Interviewer: The site on this bacterial MoaD/ThiS family protein features a phenylalanine in a loop, right after two glutamates. Here is the target: MQVCIPPPLRSYTGGRARVEVVGSTLGAVLDALDARYPGLRFRIVDEQDRIRPHIRFIVREEFAPTLAYPLETGDEVQIICALSGGSSDLNFNHQGTKTPRRQGRFVPWASP

And here is the starting nanobody: EVQLVESGGGLVQAGGSLRLSCVASGITDGLKIMAWYRQPPGNERDWVATIVKKGTEYADSVKGRFTVSRDNAKNTLYLQMNSLEPEDTATYYCWDDDREIWGQGTLVTVSS

In silico complex, binder last:
């Protein structure tokens, strides 16, 4: 199945926006992602396997609230990285964008 | 090409309400994953809400006060903001996640 990687996490995937992995649940997909891209899972879940507050998953046009969420053949997993107050992870690469205010490296979701 | 245009911003007293609109032009296959972000003066852009076909999610700071909705016939995304606080002062941006495009923003100023 295909996983859409949000811009703030693409430094872990070498800039890839879409990655093909296999897994029967969201949790299995995250394990497969981390096996290929070490460290990616920790950005998404904490040490107690809780999904971090700024992370959401979309599967089949709905939010998937838990790592046990089942996946089917042909599913696409979209990972949303939504920064809210309390997050300190602000050094994202936003190459090529000048929207909204600055040239270059700002990620699309973080600045005008 | 697809463009997003926000409107409805302005000056409002604390405790008041505003309704923002985001009109998507050039869409032929409808809206899918849409979001609102906001950038307070001198700060980073913060996530506000995301809407998908079968659900919505909100940042904790706006839950219960803000409501995102959409009108698919008009390709328009809405943000109803109630019980506004001075901390809600920001430029509000519409985000199309599938196409990774921003609107130009609409300024909301909440005075005490």

How should I read the mutants?

Designer: Structures and outcomes alike are computed, not measured: each effect comes from comparing predicted interfaces. Each mutant is built on the running best and judged against it. Numbering runs sequentially along each chain, not by an antibody scheme. Swaps are always in the nanobody, and the residues they touch are the target's.

Interviewer: Take K53G with K54G, in CDR2. K53 forms a salt bridge with target E61, while K54 lies against E61 and E62 and makes a backbone hydrogen bond with E61. Should I expect a boost in predicted binding?

Designer: No, expect a steep decline. The model cannot place this mutant reliably. Two glycines probably strip away packing and charge pairing while loosening the loop, though I can't divide the blame between them.

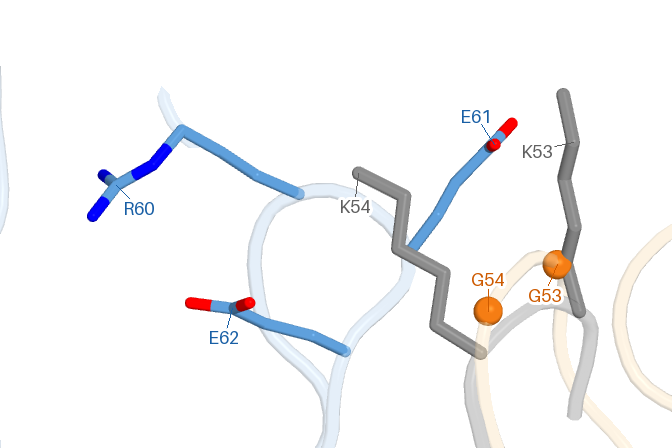
K53G and K54G near target R60, E61 and E62, with old side chains gray, new ones orange and target residues blue. The close-ups each come from a single predicted structure, whose polar contacts are dashed; only those that persist from model to model count as bonds in the text.

Interviewer: In CDR1, I33 rests on target I58 and Q78. Does I33V raise, lower or preserve predicted binding?

Designer: It roughly preserves it, so the starting design stays. Valine keeps I58 but loses Q78, and nanobody W47 loses its backbone hydrogen bond with target L83. Those contacts appear to matter little here.

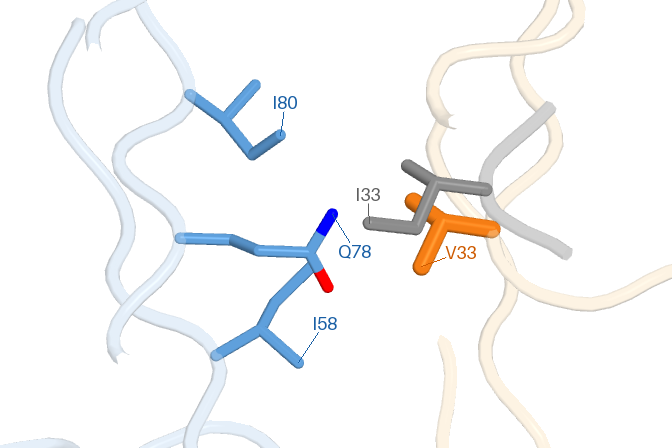
I33V beside target I58, Q78 and I80.

Interviewer: Now E57M with D97Y. E57, in CDR2, lies against target R56 and F63 and forms a salt bridge with R56. D97, in CDR3, only grazes Q78 and I80. Which way does the prediction move?

Designer: Downward, with no dependable pose. Methionine cannot pair with arginine's charge, and tyrosine may be too bulky near I80. Either could be responsible.

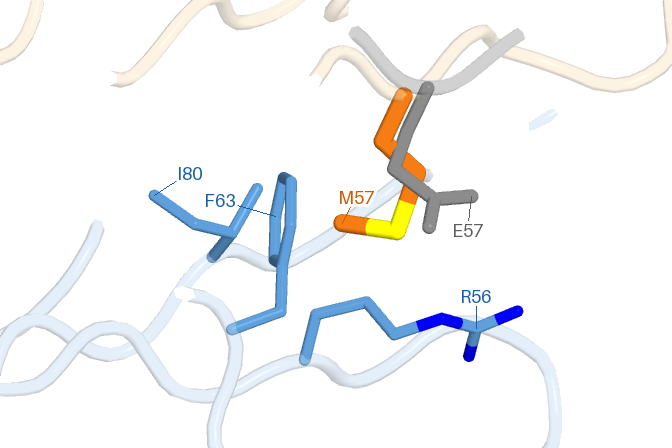
E57M with target R56, F63 and I80.

Interviewer: Does D97E alone, at that same lightly touching position, weaken modelled binding?

Designer: No, it strengthens it, and this mutant becomes the running best. E97 settles against target I80. The extra methylene likely supplies the reach that aspartate lacks while keeping the negative charge.

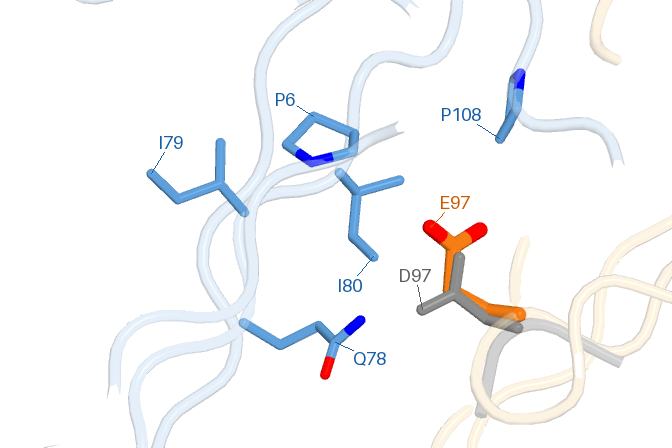
D97E among target P6, Q78, I79, I80 and P108.

Interviewer: Next is T50W with K54F, both in CDR2. T50 touches only target F63, and K54 sits on E61 and E62. Does the pair improve the modelled fit?

Designer: Yes, predicted binding improves greatly, and both swaps join the running best. The pose shifts, and W50 spreads across target R56, F63, I80, C81 and A82. F54 keeps the lysine's contacts, backbone hydrogen bond included, though nanobody K53 loses its salt bridge. The broad indole plausibly covers a largely nonpolar patch that threonine leaves open, but this mutant cannot separate the two swaps.

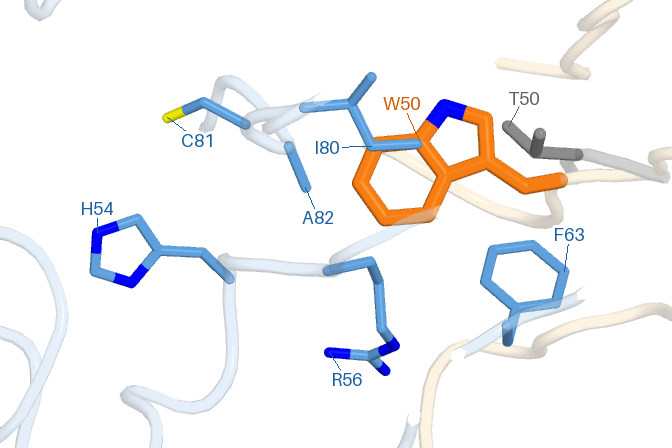
T50W with target H54, R56, F63, I80, C81 and A82.

Interviewer: From there, consider W50K with F54I, replacing the tryptophan on that patch and the ring against target E61 and E62. Should I expect tighter binding in the model?

Designer: No, expect a large drop, and no trustworthy pose. Lysine would put a positive charge beside target R56 and among nonpolar groups, while branched isoleucine might strain the loop. Both remain suspects.

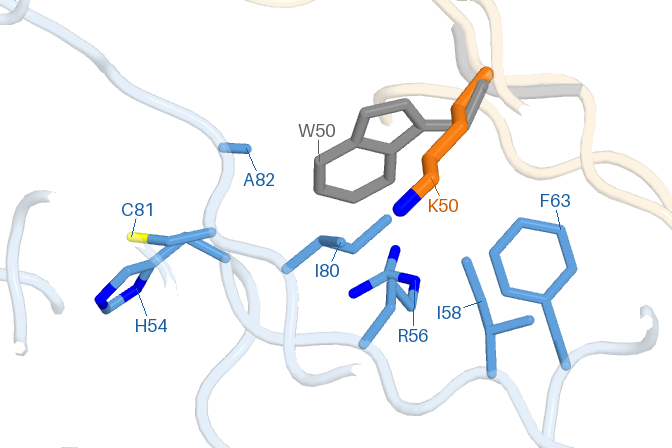
W50K laid onto the earlier pose, near target R56, F63, I80, C81 and A82.

Interviewer: What about F54Y with G55K? F54 holds target E61 and E62, and its CDR2 neighbour G55 just brushes F63. Is predicted binding raised, lowered or preserved?

Designer: Lowered. In a shifted pose, K55 meets target E62 and F63 and nanobody K53 regains its salt bridge, but Y54 finds no lasting contact. Either the added hydroxyl or the loss of glycine may pull position 54 away.

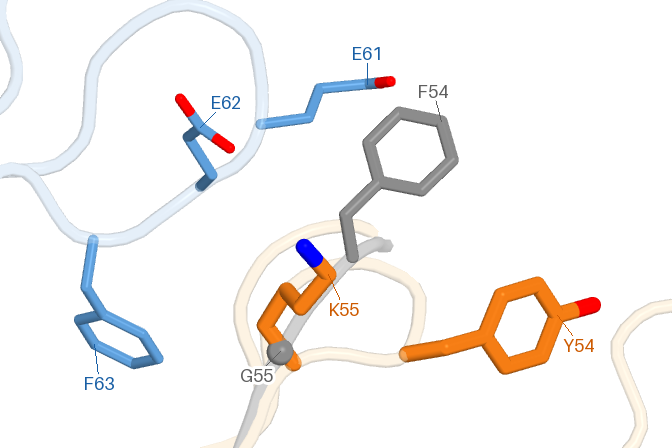
F54Y and G55K near target E61, E62 and F63, with the old binder laid onto the new pose.

Interviewer: Then V52Q with E97W. V52, in CDR2, nestles among target I58, E61, E62 and F63, and E97 leans on I80. What direction does the prediction take?

Designer: Sharply downward, and the model settles on no convincing arrangement. Glutamine brings a longer, polar chain into a snug spot, and tryptophan adds considerable bulk while removing a charge. Either might disrupt the fit.

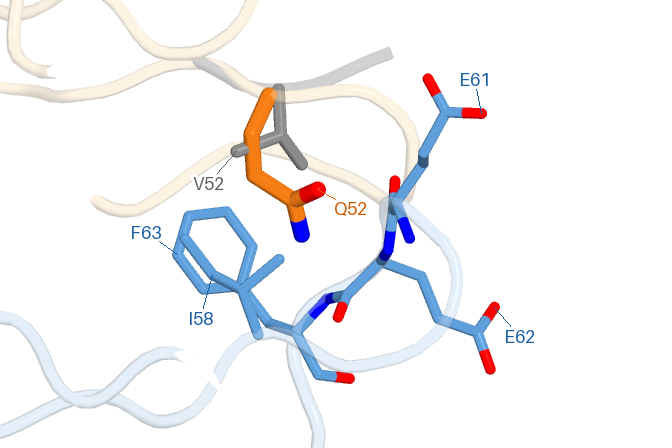
V52Q laid onto the earlier pose, among target I58, E61, E62 and F63.

Interviewer: T56I comes with E97G. T56, in CDR2, scarcely reaches target F63, and E97 has its I80 contact. Do they weaken predicted binding?

Designer: Yes, severely. The pose moves, and I56 still hardly reaches F63. G97 trades the I80 contact for a backbone hydrogen bond to target Q78, while nanobody D98 loses its own bond to Q78. I suspect the missing glutamate, but T56I is not tested separately.

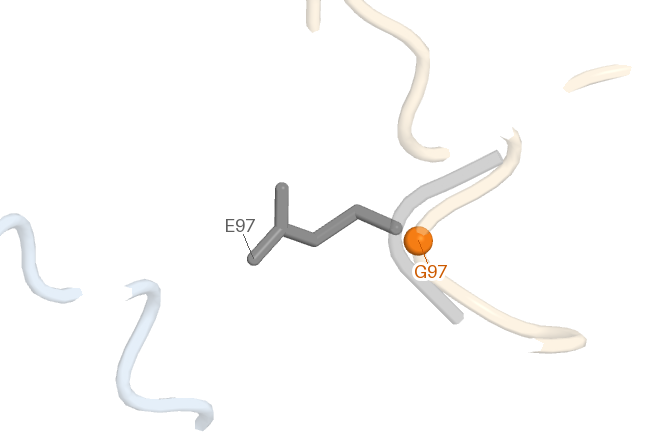
E97G, with the old binder laid onto the new pose and no target residue near enough to draw.

Interviewer: Consider K53G with E57L. K53 now simply rests on target E61, while E57 touches F63 and pairs with R56. Does the modelled fit improve?

Designer: No, predicted binding worsens greatly, with no reliable placement. Leucine cannot make the salt bridge, and glycine may slacken CDR2. Both mutants that remove E57 fare poorly, but so do both carrying K53G, so the cause stays open.

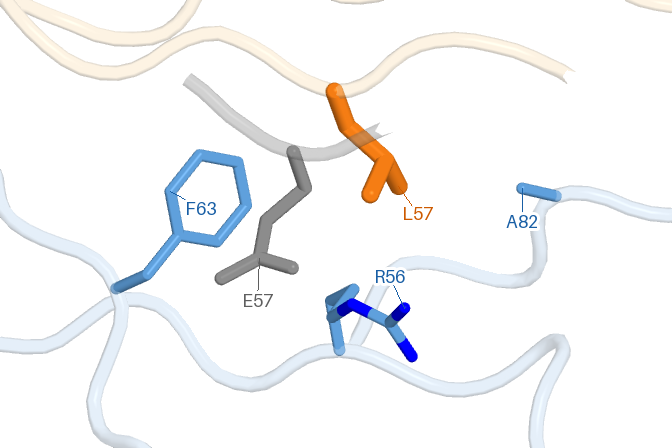
E57L with target R56, F63 and A82.

Interviewer: E100, in CDR3, forms a salt bridge with R10 on a target helix. Should I expect E100K to boost predicted binding?

Designer: No, expect a large decline. The pose changes: K100 lies against target W109, and nanobody W95 picks up A110. Meanwhile nanobody W50 loses R56 and C81, and framework E44 loses G85. Reversing the charge probably turns attraction to R10 into repulsion, with effects across the interface.

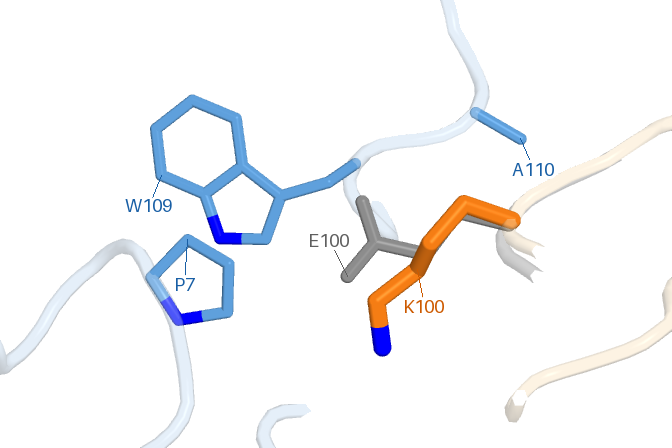
E100K near target P7, W109 and A110, with the old binder laid onto the new pose.

Interviewer: Does E97M, replacing the glutamate on target I80, raise, lower or preserve predicted binding?

Designer: It lowers it greatly. M97 still touches I80, though the pose shifts and nanobody Y37 gains target W109. The contacts don't explain a loss this large. Since aspartate also trails glutamate, charge and length may both matter.

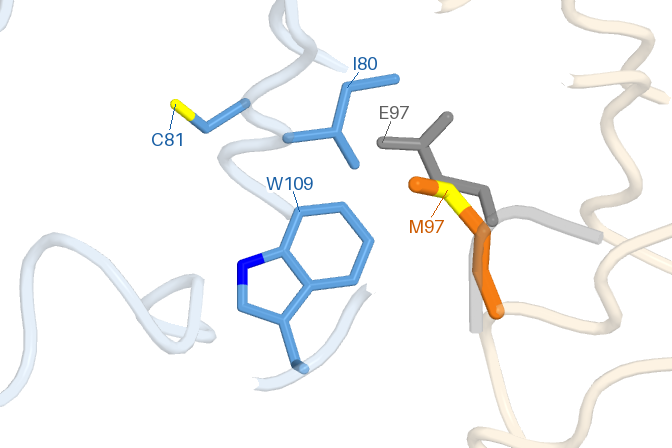
E97M with target I80, C81 and W109.

Interviewer: For G55S, at the glycine that skims target F63, which way does modelled binding go?

Designer: Downward. Serine lies against target E62 and F63 and hydrogen bonds to the F63 backbone, and nanobody K53 recovers its salt bridge. But nanobody F54 loses its hold on E61 and E62, including the backbone hydrogen bond. Even a small side chain at 55 seems to dislodge its neighbour.

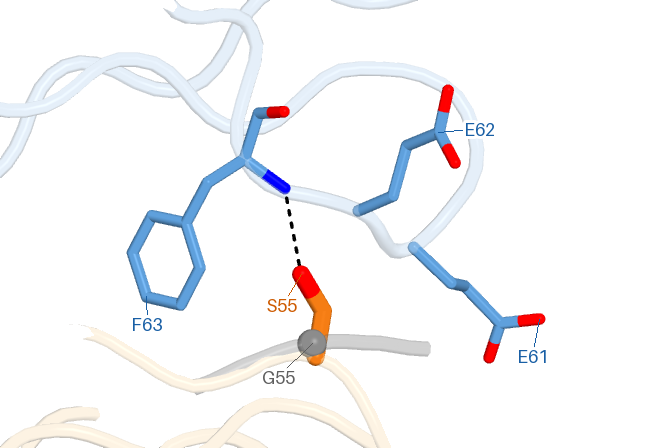
G55S near target E61, E62 and F63, with the old binder laid onto the new pose.

Interviewer: Does G55R, at that same glycine beside target F63, weaken predicted binding?

Designer: Yes, by a wide margin. The pose shifts, R55 touches target F63 and forms a salt bridge with E62, and nanobody K53 pairs with E61. Yet F54 again lets go, as position 54 does with every replacement of G55. Glycine probably allows a loop shape worth more than the added salt bridges.

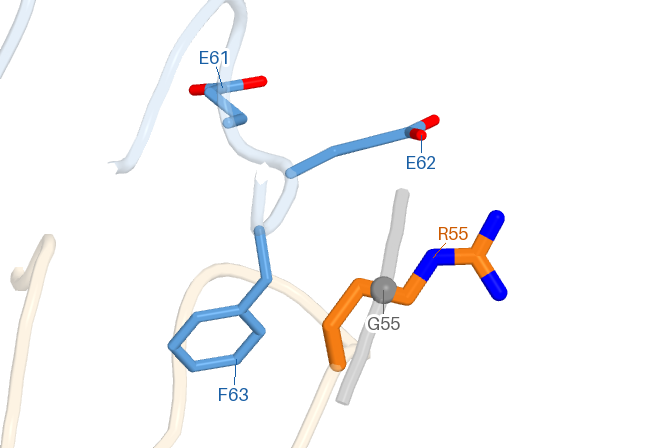
G55R beside target E61, E62 and F63.

Interviewer: V52L changes the valine tucked among target I58, E61, E62 and F63. Does it improve modelled complementarity?

Designer: No, predicted binding worsens. Leucine keeps I58, E62 and F63 but loses E61, and in the altered pose nanobody W50 loses R56 and C81. The longer side chain likely props the surfaces apart, which would also fit the glutamine mutant.

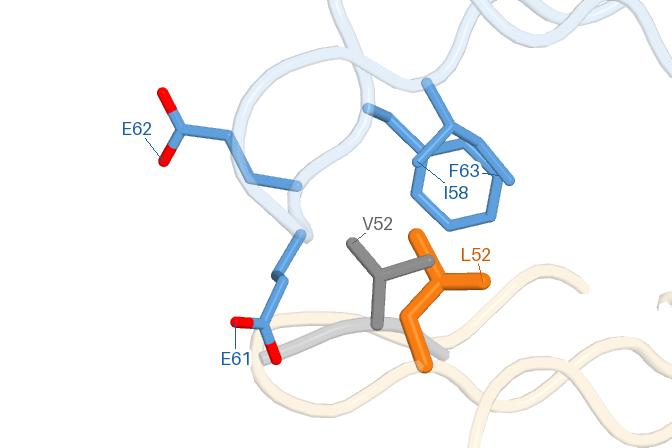
V52L among target I58, E61, E62 and F63.

Interviewer: Take I33V on the current running best, where I33 touches target I58 and Q78. Should I expect a predicted boost?

Designer: Yes, a boost is likely, and this mutant becomes the running best. Valine again keeps only I58, so its contacts don't explain the gain. The swap is neutral in the starting design; perhaps a smaller side chain suits the pose adopted with W50 and F54.

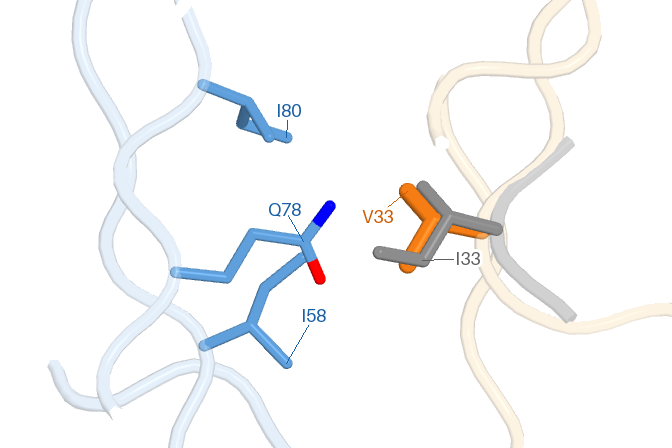
I33V with target I58, Q78 and I80.

Interviewer: W50I replaces the tryptophan spanning target R56, F63, I80, C81 and A82. Is predicted binding raised, lowered or preserved?

Designer: Lowered, and heavily. Isoleucine reaches only F63. As the pose shifts, nanobody Y37 loses target L83 and V52 loses E61, while new contacts from nanobody D46 to S84 and W102 to W109 fail to compensate. This single swap suggests that being nonpolar is not enough: the patch needs tryptophan's breadth.

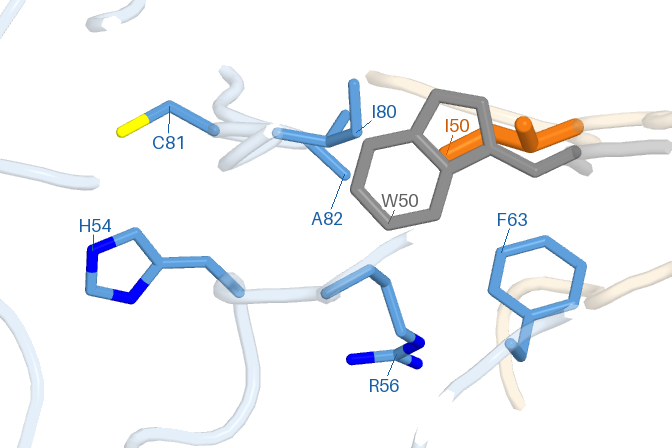
W50I with target H54, R56, F63, I80, C81 and A82.

Interviewer: Which design comes out best overall?

Designer: The one carrying I33V, T50W, K54F and D97E. It is predicted to bind far better than the start, with a confidently modelled interface. Its sequence is: EVQLVESGGGLVQAGGSLRLSCVASGITDGLKVMAWYRQPPGNERDWVAWIVKFGTEYADSVKGRFTVSRDNAKNTLYLQMNSLEPEDTATYYCWDEDREIWGQGTLVTVSS

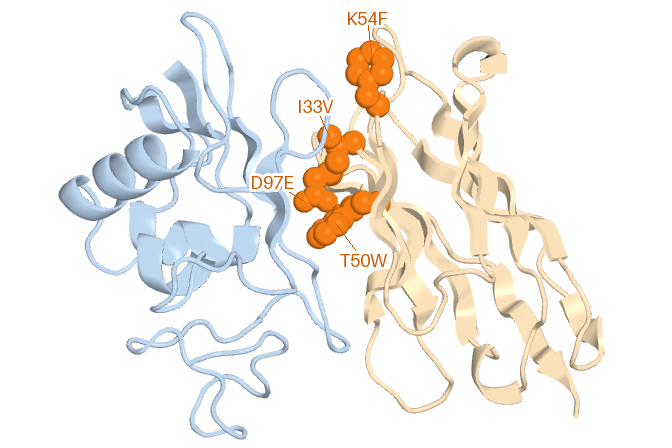
The whole final complex, with the target pale blue, the nanobody pale orange and side chains that differ from the start as orange spheres.

Interviewer: So what does this target want from a binder?

Designer: The predictions favor a broad aromatic at nanobody position 50, covering target F63, I80 and their neighbours, with compact valines at 33 and 52 against I58. They favor glycine at 55, apparently so that F54 can keep its backbone hydrogen bond with target E61; whether phenylalanine itself helps is not isolated. They favor glutamate at 97 against I80, at 100 opposite R10 and, less certainly, at 57 opposite R56. Nanobody Y37, W95 and W102 also gather on target L83, though no swap tests them.

They disfavor shrinking 50, lengthening 52, adding a side chain at 55, removing the acid at 97 or reversing the charge at 100. Above all, they disfavor gaining a local contact by unseating the residue next door.